Nanobody substitutions against a DUF3343 domain-containing protein

The target is a DUF3343 domain-containing protein from Intestinibacter, possibly just one domain of it.

Target sequence: MNEMYIISFNSTHQAIKCDKVFGKNEMDYAVLPTPREITQSCGISIKFSIENIDNVKEIIDENQIEYKGMYKIFKQDGKKQVEEIN

Starting nanobody, numbered sequentially like the target: EVQLVESGGGLVQPGGSLRLSCAASGYTDSIYLTGWYRQAPGKGREFVAAILRRGTTVYADSVKGRFTISRDNSKNTVYLQMNSLRAEDTAVYYCAAFLDDEKYSDYWGQGTQVTVSS

The predicted pose of the binder on its target:
């Protein structure tokens, strides 16, 4: 699969909080640059595995992490596509 | 509580290189992320690169492969090595420190001008 899933944030502080919490909980995640297509967000995003989305959402709620949205990033005909997921 | 001073800006030809420095002083132990941002005239501030306390680096797509962020903990200094500079890299470059203290404080330098021009 040539796709990935990310969480974007309205502030760098929330991105830092998410990184700290996911690290503490030994989540399978990575820190990535926010795609240009996602406007009005900080430049740092968190990549997660879609298989873990329920656990990701649970951890976010338990730690009161505020985020802008969750997105699917994939290529279609060599062109990057960004779709928000709920 | 944290002071940041950028240096290393200047005028350079396209294809040239510059190294920016961000020297931190004060209570630096709580810095979680140090980043470089830039602002061209009439535009909003744009993320360039960051280095986390644990050493992870993040780069905006527009600079990936050309810019390298690094840190010398003995000098409390973060560097941005800028290679293969282009006219669109012209901007004021700001260093920022984001802390993991109770308030999630952030501190910003005054900026250093980078001009890429023939």
């Amino acid at each position: 699969m040539n796709e990935m899933y990310i969480i974007s944030f309205n502030s760098t502080h929330q991105a830092i909080k998410c990184d700290k919490v996911f690290g503490k909980n030994e989540m399978d995640y990575a820190v990535l640059p926010t795609p240009r297509e996602i406007t009005q967000s900080c430049g740092i995003s968190i990549k997660f595995s879609i298989e873990n989305i329920d656990n990701v959402k649970e951890i976010i709620d338990e730690n009161q992490i505020e985020y802008k949205g969750m997105y699917k990033i994939f290529k279609q005909d060599g062109k990057k596509q960004v779709e928000e997921i709920n | 509580e944290v002071q940041l001073v950028e240096s290393g800006g200047g005028l350079v030809q396209p294809g040239g290189s510059l190294r920016l420095s961000c020297a931190a002083s004060g209570y630096t132990d709580s810095i979680y992320l140090t980043g470089w941002y830039r602002q061209a005239p009439g535009k909003g501030r744009e993320f360039v690169a960051a280095i986390l306390r644990r050493g992870t680096t993040v780069y905006a797509d527009s600079v990936k492969g050309r810019f390298t962020i690094s840190r010398d903990n003995s000098k409390n200094t973060v560097y941005l090595q800028m290679n293969s500079l282009r006219a669109e890299d012209t901007a004021v470059y700001y260093c920022a420190a984001f802390l993991d203290d109770e308030k999630y404080s952030d501190y910003w330098g005054q900026g250093t001008q980078v001009t890429v021009s023939s």

Every structure and every effect on binding described here is a computed prediction, not a measurement.

The first candidate is L52W, in the nanobody's CDR2, where the leucine only grazes target D19 and V31. The L52W variant is predicted to bind less avidly than the starting design. No reliable pose emerges for it. The leucine contributes little contact, but the space around it may be too small for an indole ring.

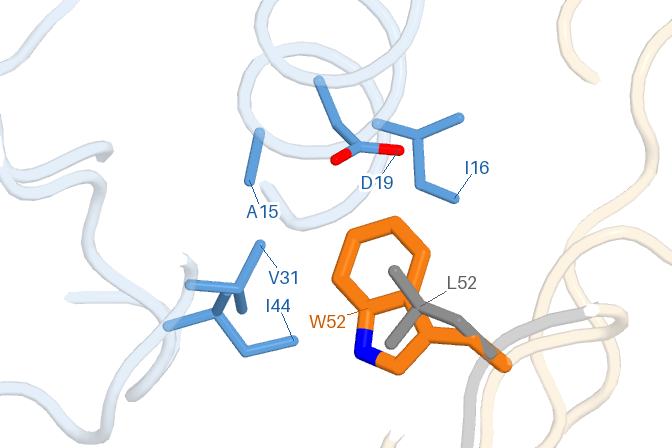
L52W near target A15, I16, D19, V31 and I44, with the old side chain in gray, the new one in orange and target residues in blue. Throughout, dashed lines are the polar contacts of just the one model drawn; the description keeps to bonds found in a majority of the models.

Next is R54K, also in CDR2, where the arginine forms a salt bridge with target D19. Taken alone, this variant may well bind less tightly than the starting design, going by the prediction. Its position on the target is uncertain. Lysine keeps the positive charge, so the likely loss is the reach and flat, hydrogen-bonding guanidinium group with which arginine meets a carboxylate.

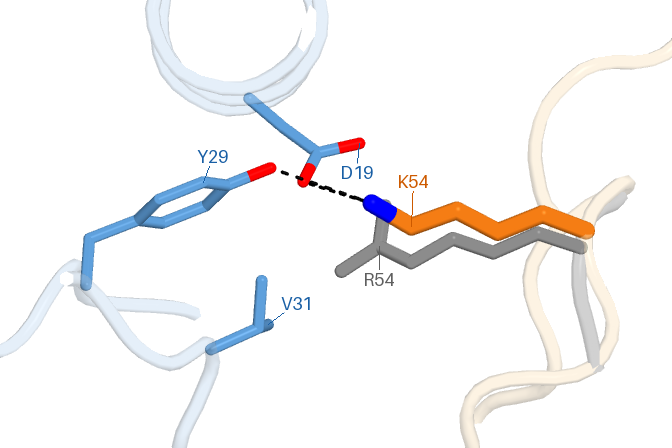
R54K beside target D19, Y29 and V31.

V58L changes a CDR2 valine that rests against target V31, L32 and P33. The substitution seems to enhance predicted affinity, and this becomes the best design so far. Leucine keeps V31 and L32 and trades P33 for I44. A slightly longer aliphatic side chain may fit this hydrophobic patch better in the present design, and V58L is carried forward.

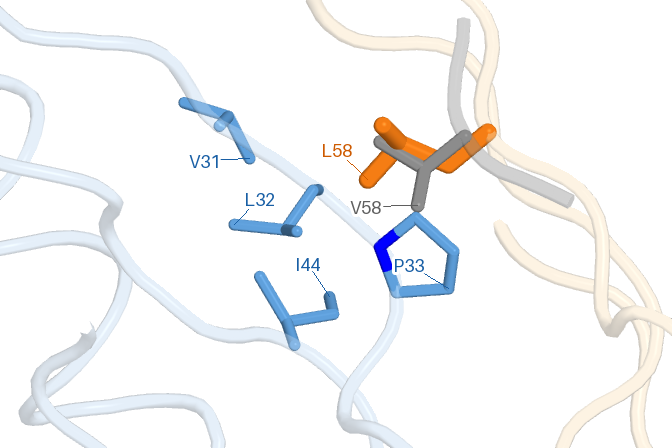
V58L with target V31, L32, P33 and I44.

R54Y puts an aromatic ring in place of the arginine paired with target D19. The variant is expected to bind far less avidly than the best design so far, and it cannot be placed with confidence. A neutral tyrosine cannot form the salt bridge, and its rigid ring may also be hard to accommodate.

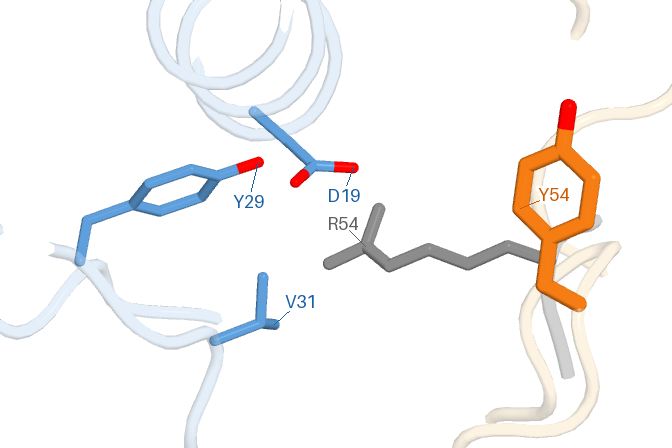
R54Y near target D19, Y29 and V31.

S105N alters a CDR3 serine that has no lasting contact with the target. On its own, it is modelled to bind about as tightly as the best design so far. Asparagine finds no steady partner either, which probably explains why this polar exchange matters so little. The serine stays.

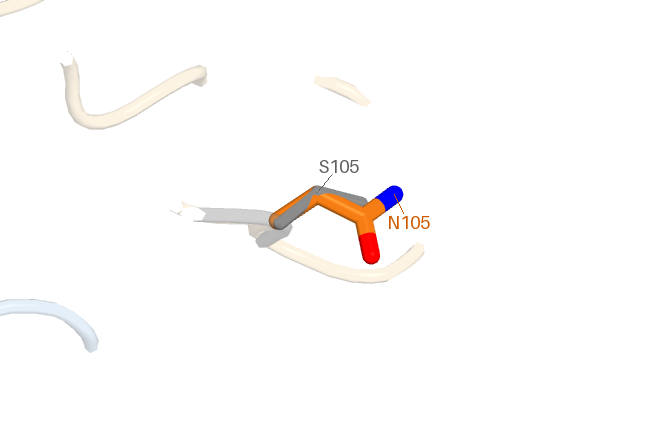
S105N, with no target residue close enough to draw.

L58I swaps the leucine lying against target V31, L32 and I44 for its isomer. It seems to diminish predicted affinity. Isoleucine keeps V31 and I44 but touches P33 instead of L32. The two side chains are alike in size and hydrophobicity, so the position of the branch is the likely difference.

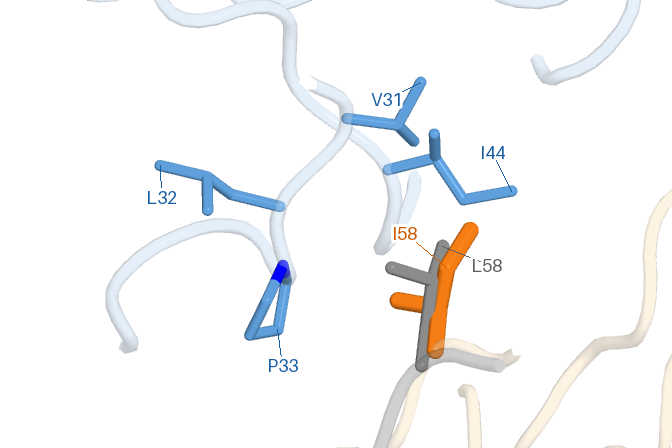
L58I against target V31, L32, P33 and I44.

D106V replaces a CDR3 aspartate that makes no consistent target contact. The variant is predicted to bind less avidly than the best design so far. Valine makes none either, so the contacts do not explain the result. An effect on the loop's shape or charge is possible.

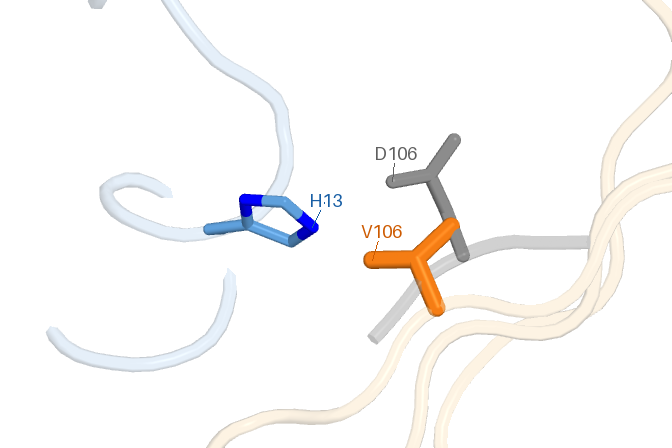
D106V near target H13.

R54K is now tried in the design carrying L58, again replacing the arginine that pairs with target D19. By the prediction, it may well bind less tightly than the best design so far. This time there is a pose to inspect: lysine merely brushes D19 and Y29, and the salt bridge is gone. Nanobody D100 gains a backbone hydrogen bond with target K20, which apparently does not compensate. Positive charge alone seems insufficient at position 54.

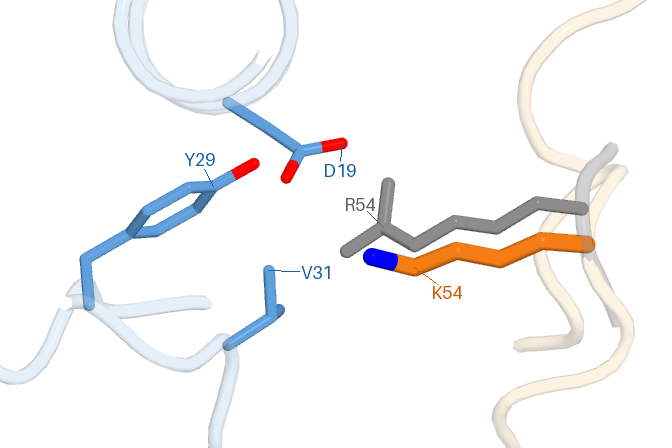
R54K in the L58 design, with target D19, Y29 and V31.

L58F brings an aromatic ring to the spot where leucine meets target V31, L32 and I44. It seems to diminish predicted affinity sharply, and no dependable pose results. Phenylalanine is hydrophobic too, but its broad, flat ring probably suits the patch less well than a branched aliphatic chain.

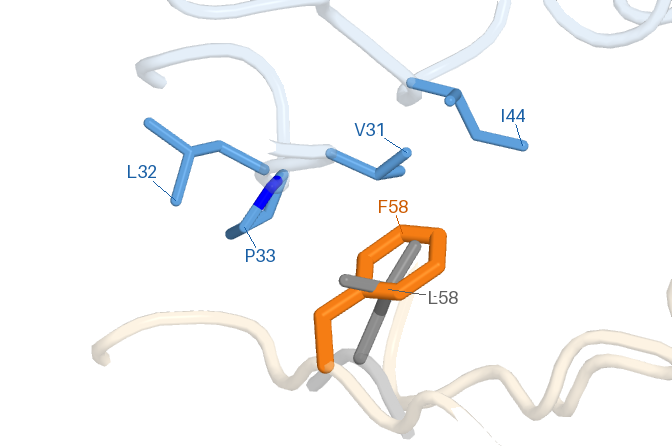
L58F with target V31, L32, P33 and I44.

L58Y replaces the same leucine, in contact with target V31, L32 and I44, with tyrosine. This variant is expected to bind much less avidly than the best design so far. Its pose is also unresolved. The ring may pose the same problem of shape, while adding a hydroxyl to a nonpolar site.

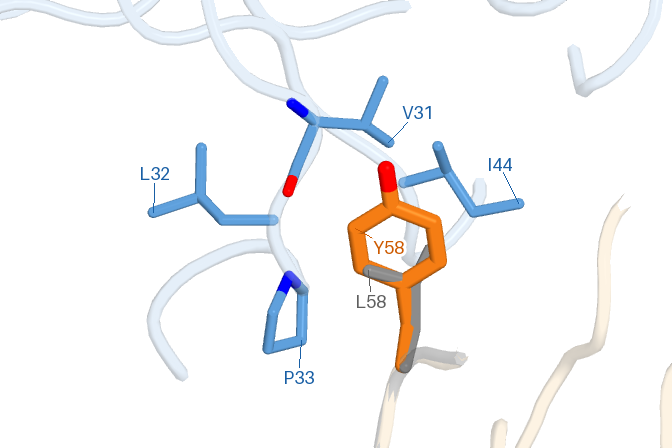
L58Y laid onto the earlier design's pose, with target V31, L32, P33 and I44.

Y32W changes a CDR1 tyrosine that lies against I16 and D19 on a target helix and hydrogen bonds to D19. Taken alone, the variant is predicted to bind far less tightly than the best design so far. No convincing complex forms in the model. Tryptophan is bulkier and lacks the hydroxyl, so it probably cannot reproduce tyrosine's combination of packing and hydrogen bonding.

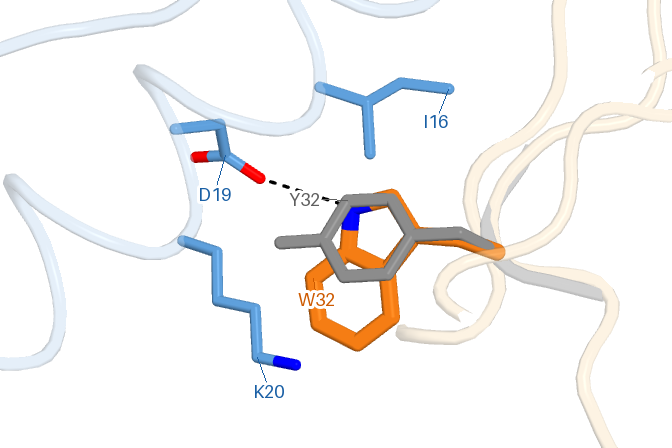
Y32W beside target I16, D19 and K20.

Y104E is in CDR3, where the tyrosine covers target H13, I16 and K17 and has a backbone hydrogen bond with H13. The substitution seems to enhance predicted affinity greatly, making this the best design so far. Glutamate keeps the hydrogen bond and the packing with H13 but gives up I16 and K17, while nanobody F98 gains contact with H13. Removing the ring may let the loop settle better around the histidine. A negative charge may also suit this lysine-bearing helix, although no salt bridge appears for E104. Y104E is carried forward with V58L.

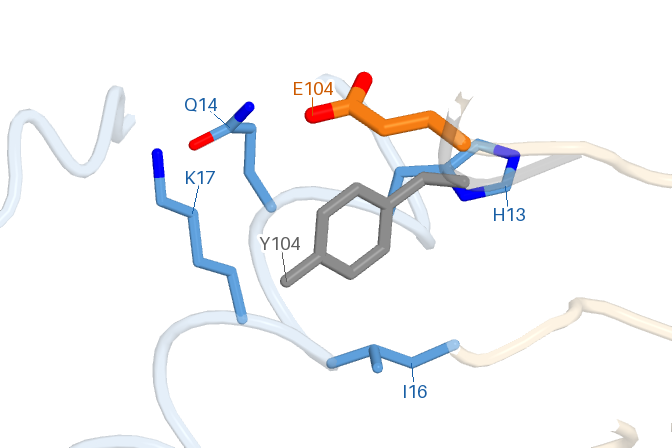
Y104E with target H13, Q14, I16 and K17.

F98R replaces the CDR3 phenylalanine that now sits against target T12, H13 and I16. The variant is predicted to bind far less avidly than the best design so far, and its placement is unreliable. Arginine probably forfeits the ring's packing and brings a charge onto a surface with no acidic partner among those residues.

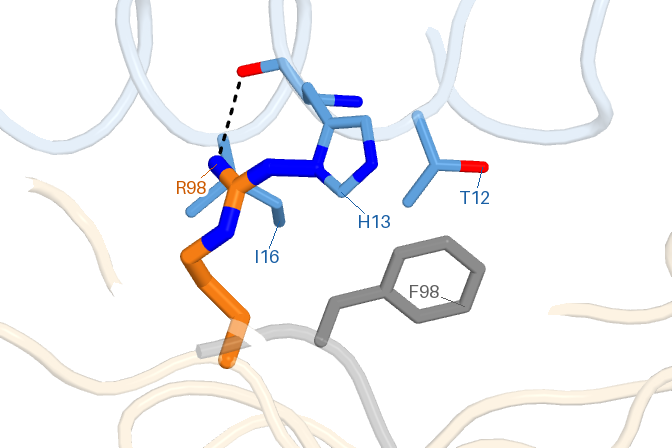
F98R near target T12, H13 and I16.

Y59P changes a CDR2 tyrosine that only skims target P33. On its own, this variant may well bind more tightly than the best design so far, according to the model, and it takes that place. Proline hardly touches P33 either, but nearby contacts change. Nanobody L58 now reaches P33, and framework D61 hydrogen bonds to the backbone of target R36, though it also comes near the like-charged E37. Proline restricts the backbone, so it may help by positioning its neighbors. Y59P joins V58L and Y104E.

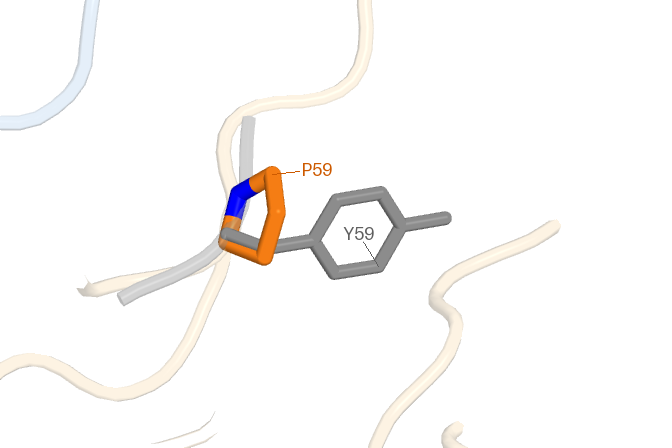
Y59P, with no target residue near enough to be shown.

L33W enlarges a CDR1 leucine nestled against target T12, I16 and I44. It seems to diminish predicted affinity severely. Tryptophan keeps those contacts and adds A15, D19 and V31, and nanobody D61 is no longer close to target E37. These changes look favorable and do not explain the drop, but the large ring may be crowding a space that leucine already fills.

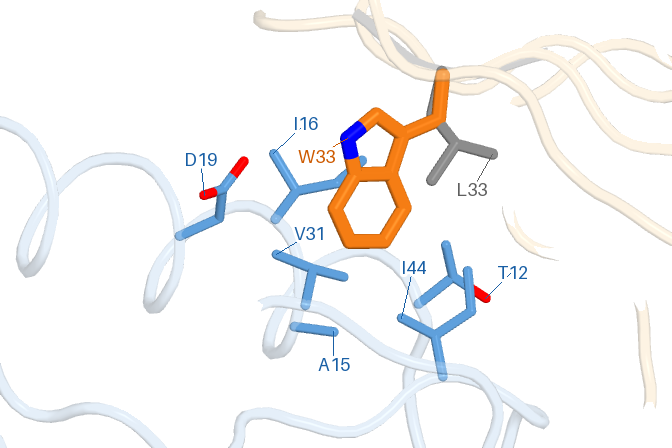
L33W among target T12, A15, I16, D19, V31 and I44.

L58V restores the original valine where leucine now spans target V31, L32, P33 and I44. The variant is expected to bind about as well as the best design so far. Valine loses I44, and nanobody D61 loses both its hydrogen bond to target R36 and its unfavorable closeness to E37. Leucine's earlier advantage thus seems to depend on the rest of the design, which now includes P59 and E104. Leucine is kept.

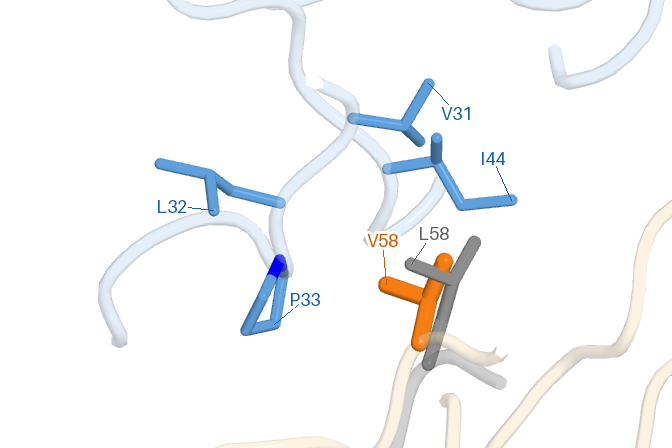
L58V with target V31, L32, P33 and I44.

L58Q puts a polar amide in place of the leucine on target V31, L32, P33 and I44. Taken alone, it is modelled to bind far less tightly than the best design so far. Glutamine hydrogen bonds to the V31 backbone and still touches V31 and L32, but loses P33 and I44. Nanobody D61 also parts from target R36 and E37. Since valine causes that same D61 change at no evident cost, the likelier problem is a polar group on a hydrophobic patch.

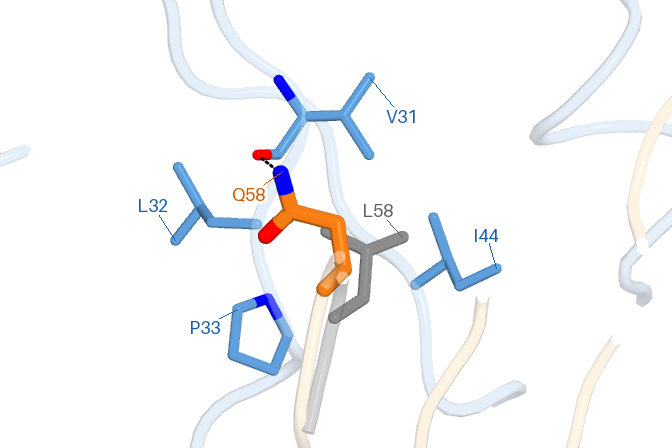
L58Q beside target V31, L32, P33 and I44.

L58N tries a shorter amide in place of the leucine covering target V31, L32, P33 and I44. It seems to diminish predicted affinity steeply. Asparagine hydrogen bonds to the V31 backbone but retains none of leucine's packing. Elsewhere, nanobody Y32 stops packing against target D19, L33 loses I44, and D61 loses its hydrogen bond to R36. The new hydrogen bond is apparently a poor exchange for the hydrophobic contact, and the disturbance spreads to CDR1.

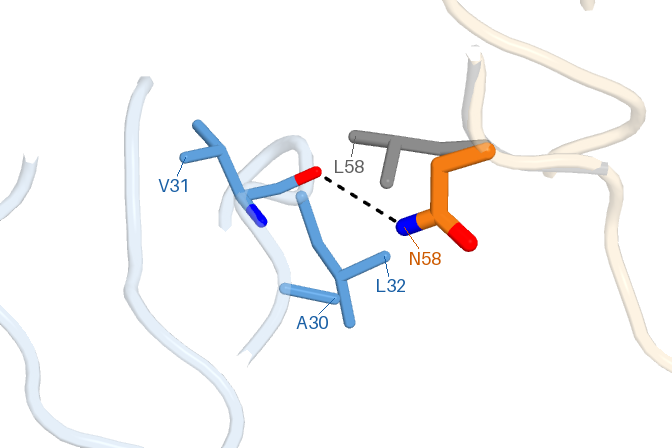
L58N with the old binder laid onto the new pose, showing target A30, V31 and L32.

L58F is tried again, now with P59 and E104 present and the leucine touching target V31, L32, P33 and I44. The variant is predicted to bind less avidly than the best design so far. Phenylalanine reaches all the same residues, while nanobody D61 loses its hydrogen bond to target R36 and its proximity to E37. Valine tolerates that D61 change, so the contacts alone do not account for the result. The ring's shape remains the likely cause.

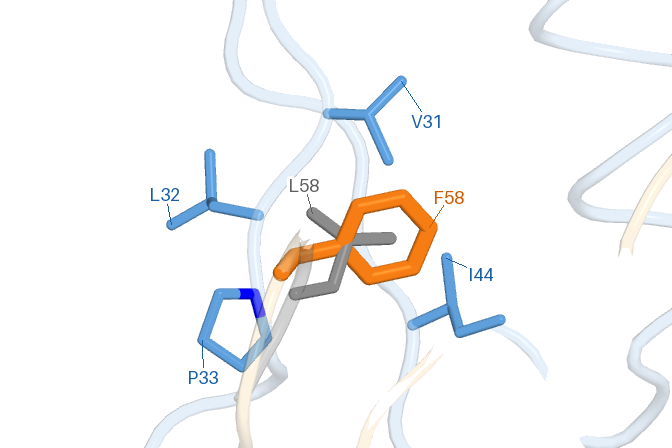
L58F in the design carrying P59 and E104, with target V31, L32, P33 and I44.

The best design overall carries V58L, Y59P and Y104E. It has a confidently modelled interface and is predicted to bind far better than the starting nanobody, with Y104E giving the largest step.

Final sequence: EVQLVESGGGLVQPGGSLRLSCAASGYTDSIYLTGWYRQAPGKGREFVAAILRRGTTLPADSVKGRFTISRDNSKNTVYLQMNSLRAEDTAVYYCAAFLDDEKESDYWGQGTQVTVSS

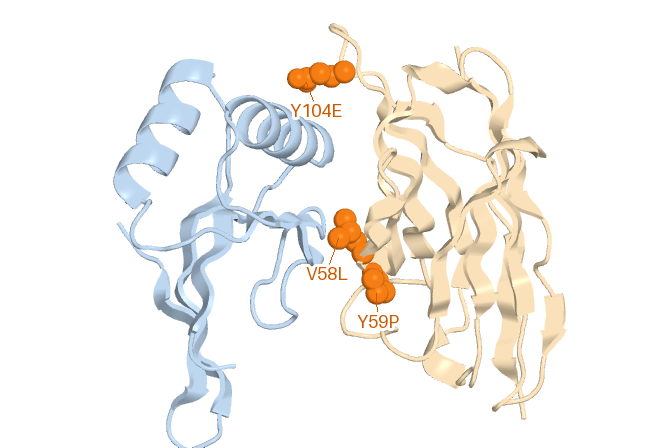
The whole final complex, with the target in pale blue, the nanobody in pale orange and the side chains that differ from the start as orange spheres.

Along the target helix from T12 to K20, the predictions favor close-fitting packing bordered by polar partners. Nanobody F98 supplies an aromatic ring against T12, H13 and I16, and L33 a medium aliphatic chain against T12, I16 and the nearby I44. Target D19 is best served by a hydrogen-bonding tyrosine at 32 and an arginine at 54, and target K20 pairs with nanobody D100. Beside target H13, glutamate is preferred to tyrosine at 104. Aspartate is worth keeping at 106, where it hydrogen bonds to H13 in the final model.

On the target patch formed by V31, L32, P33 and I44, the predictions favor leucine at nanobody position 58, with valine comparable in the final design. Proline is favored at 59, probably for its effect on the backbone. Framework F47 adds packing against target G43 and I44, and D61 reaches the R36 backbone, though neither is varied here.

The predictions argue against tryptophan at nanobody positions 32, 33 and 52, lysine or tyrosine at 54, arginine at 98, valine at 106, and aromatic rings, amides or isoleucine at 58. On this target they favor side chains of the right shape and polarity over those that simply touch more residues.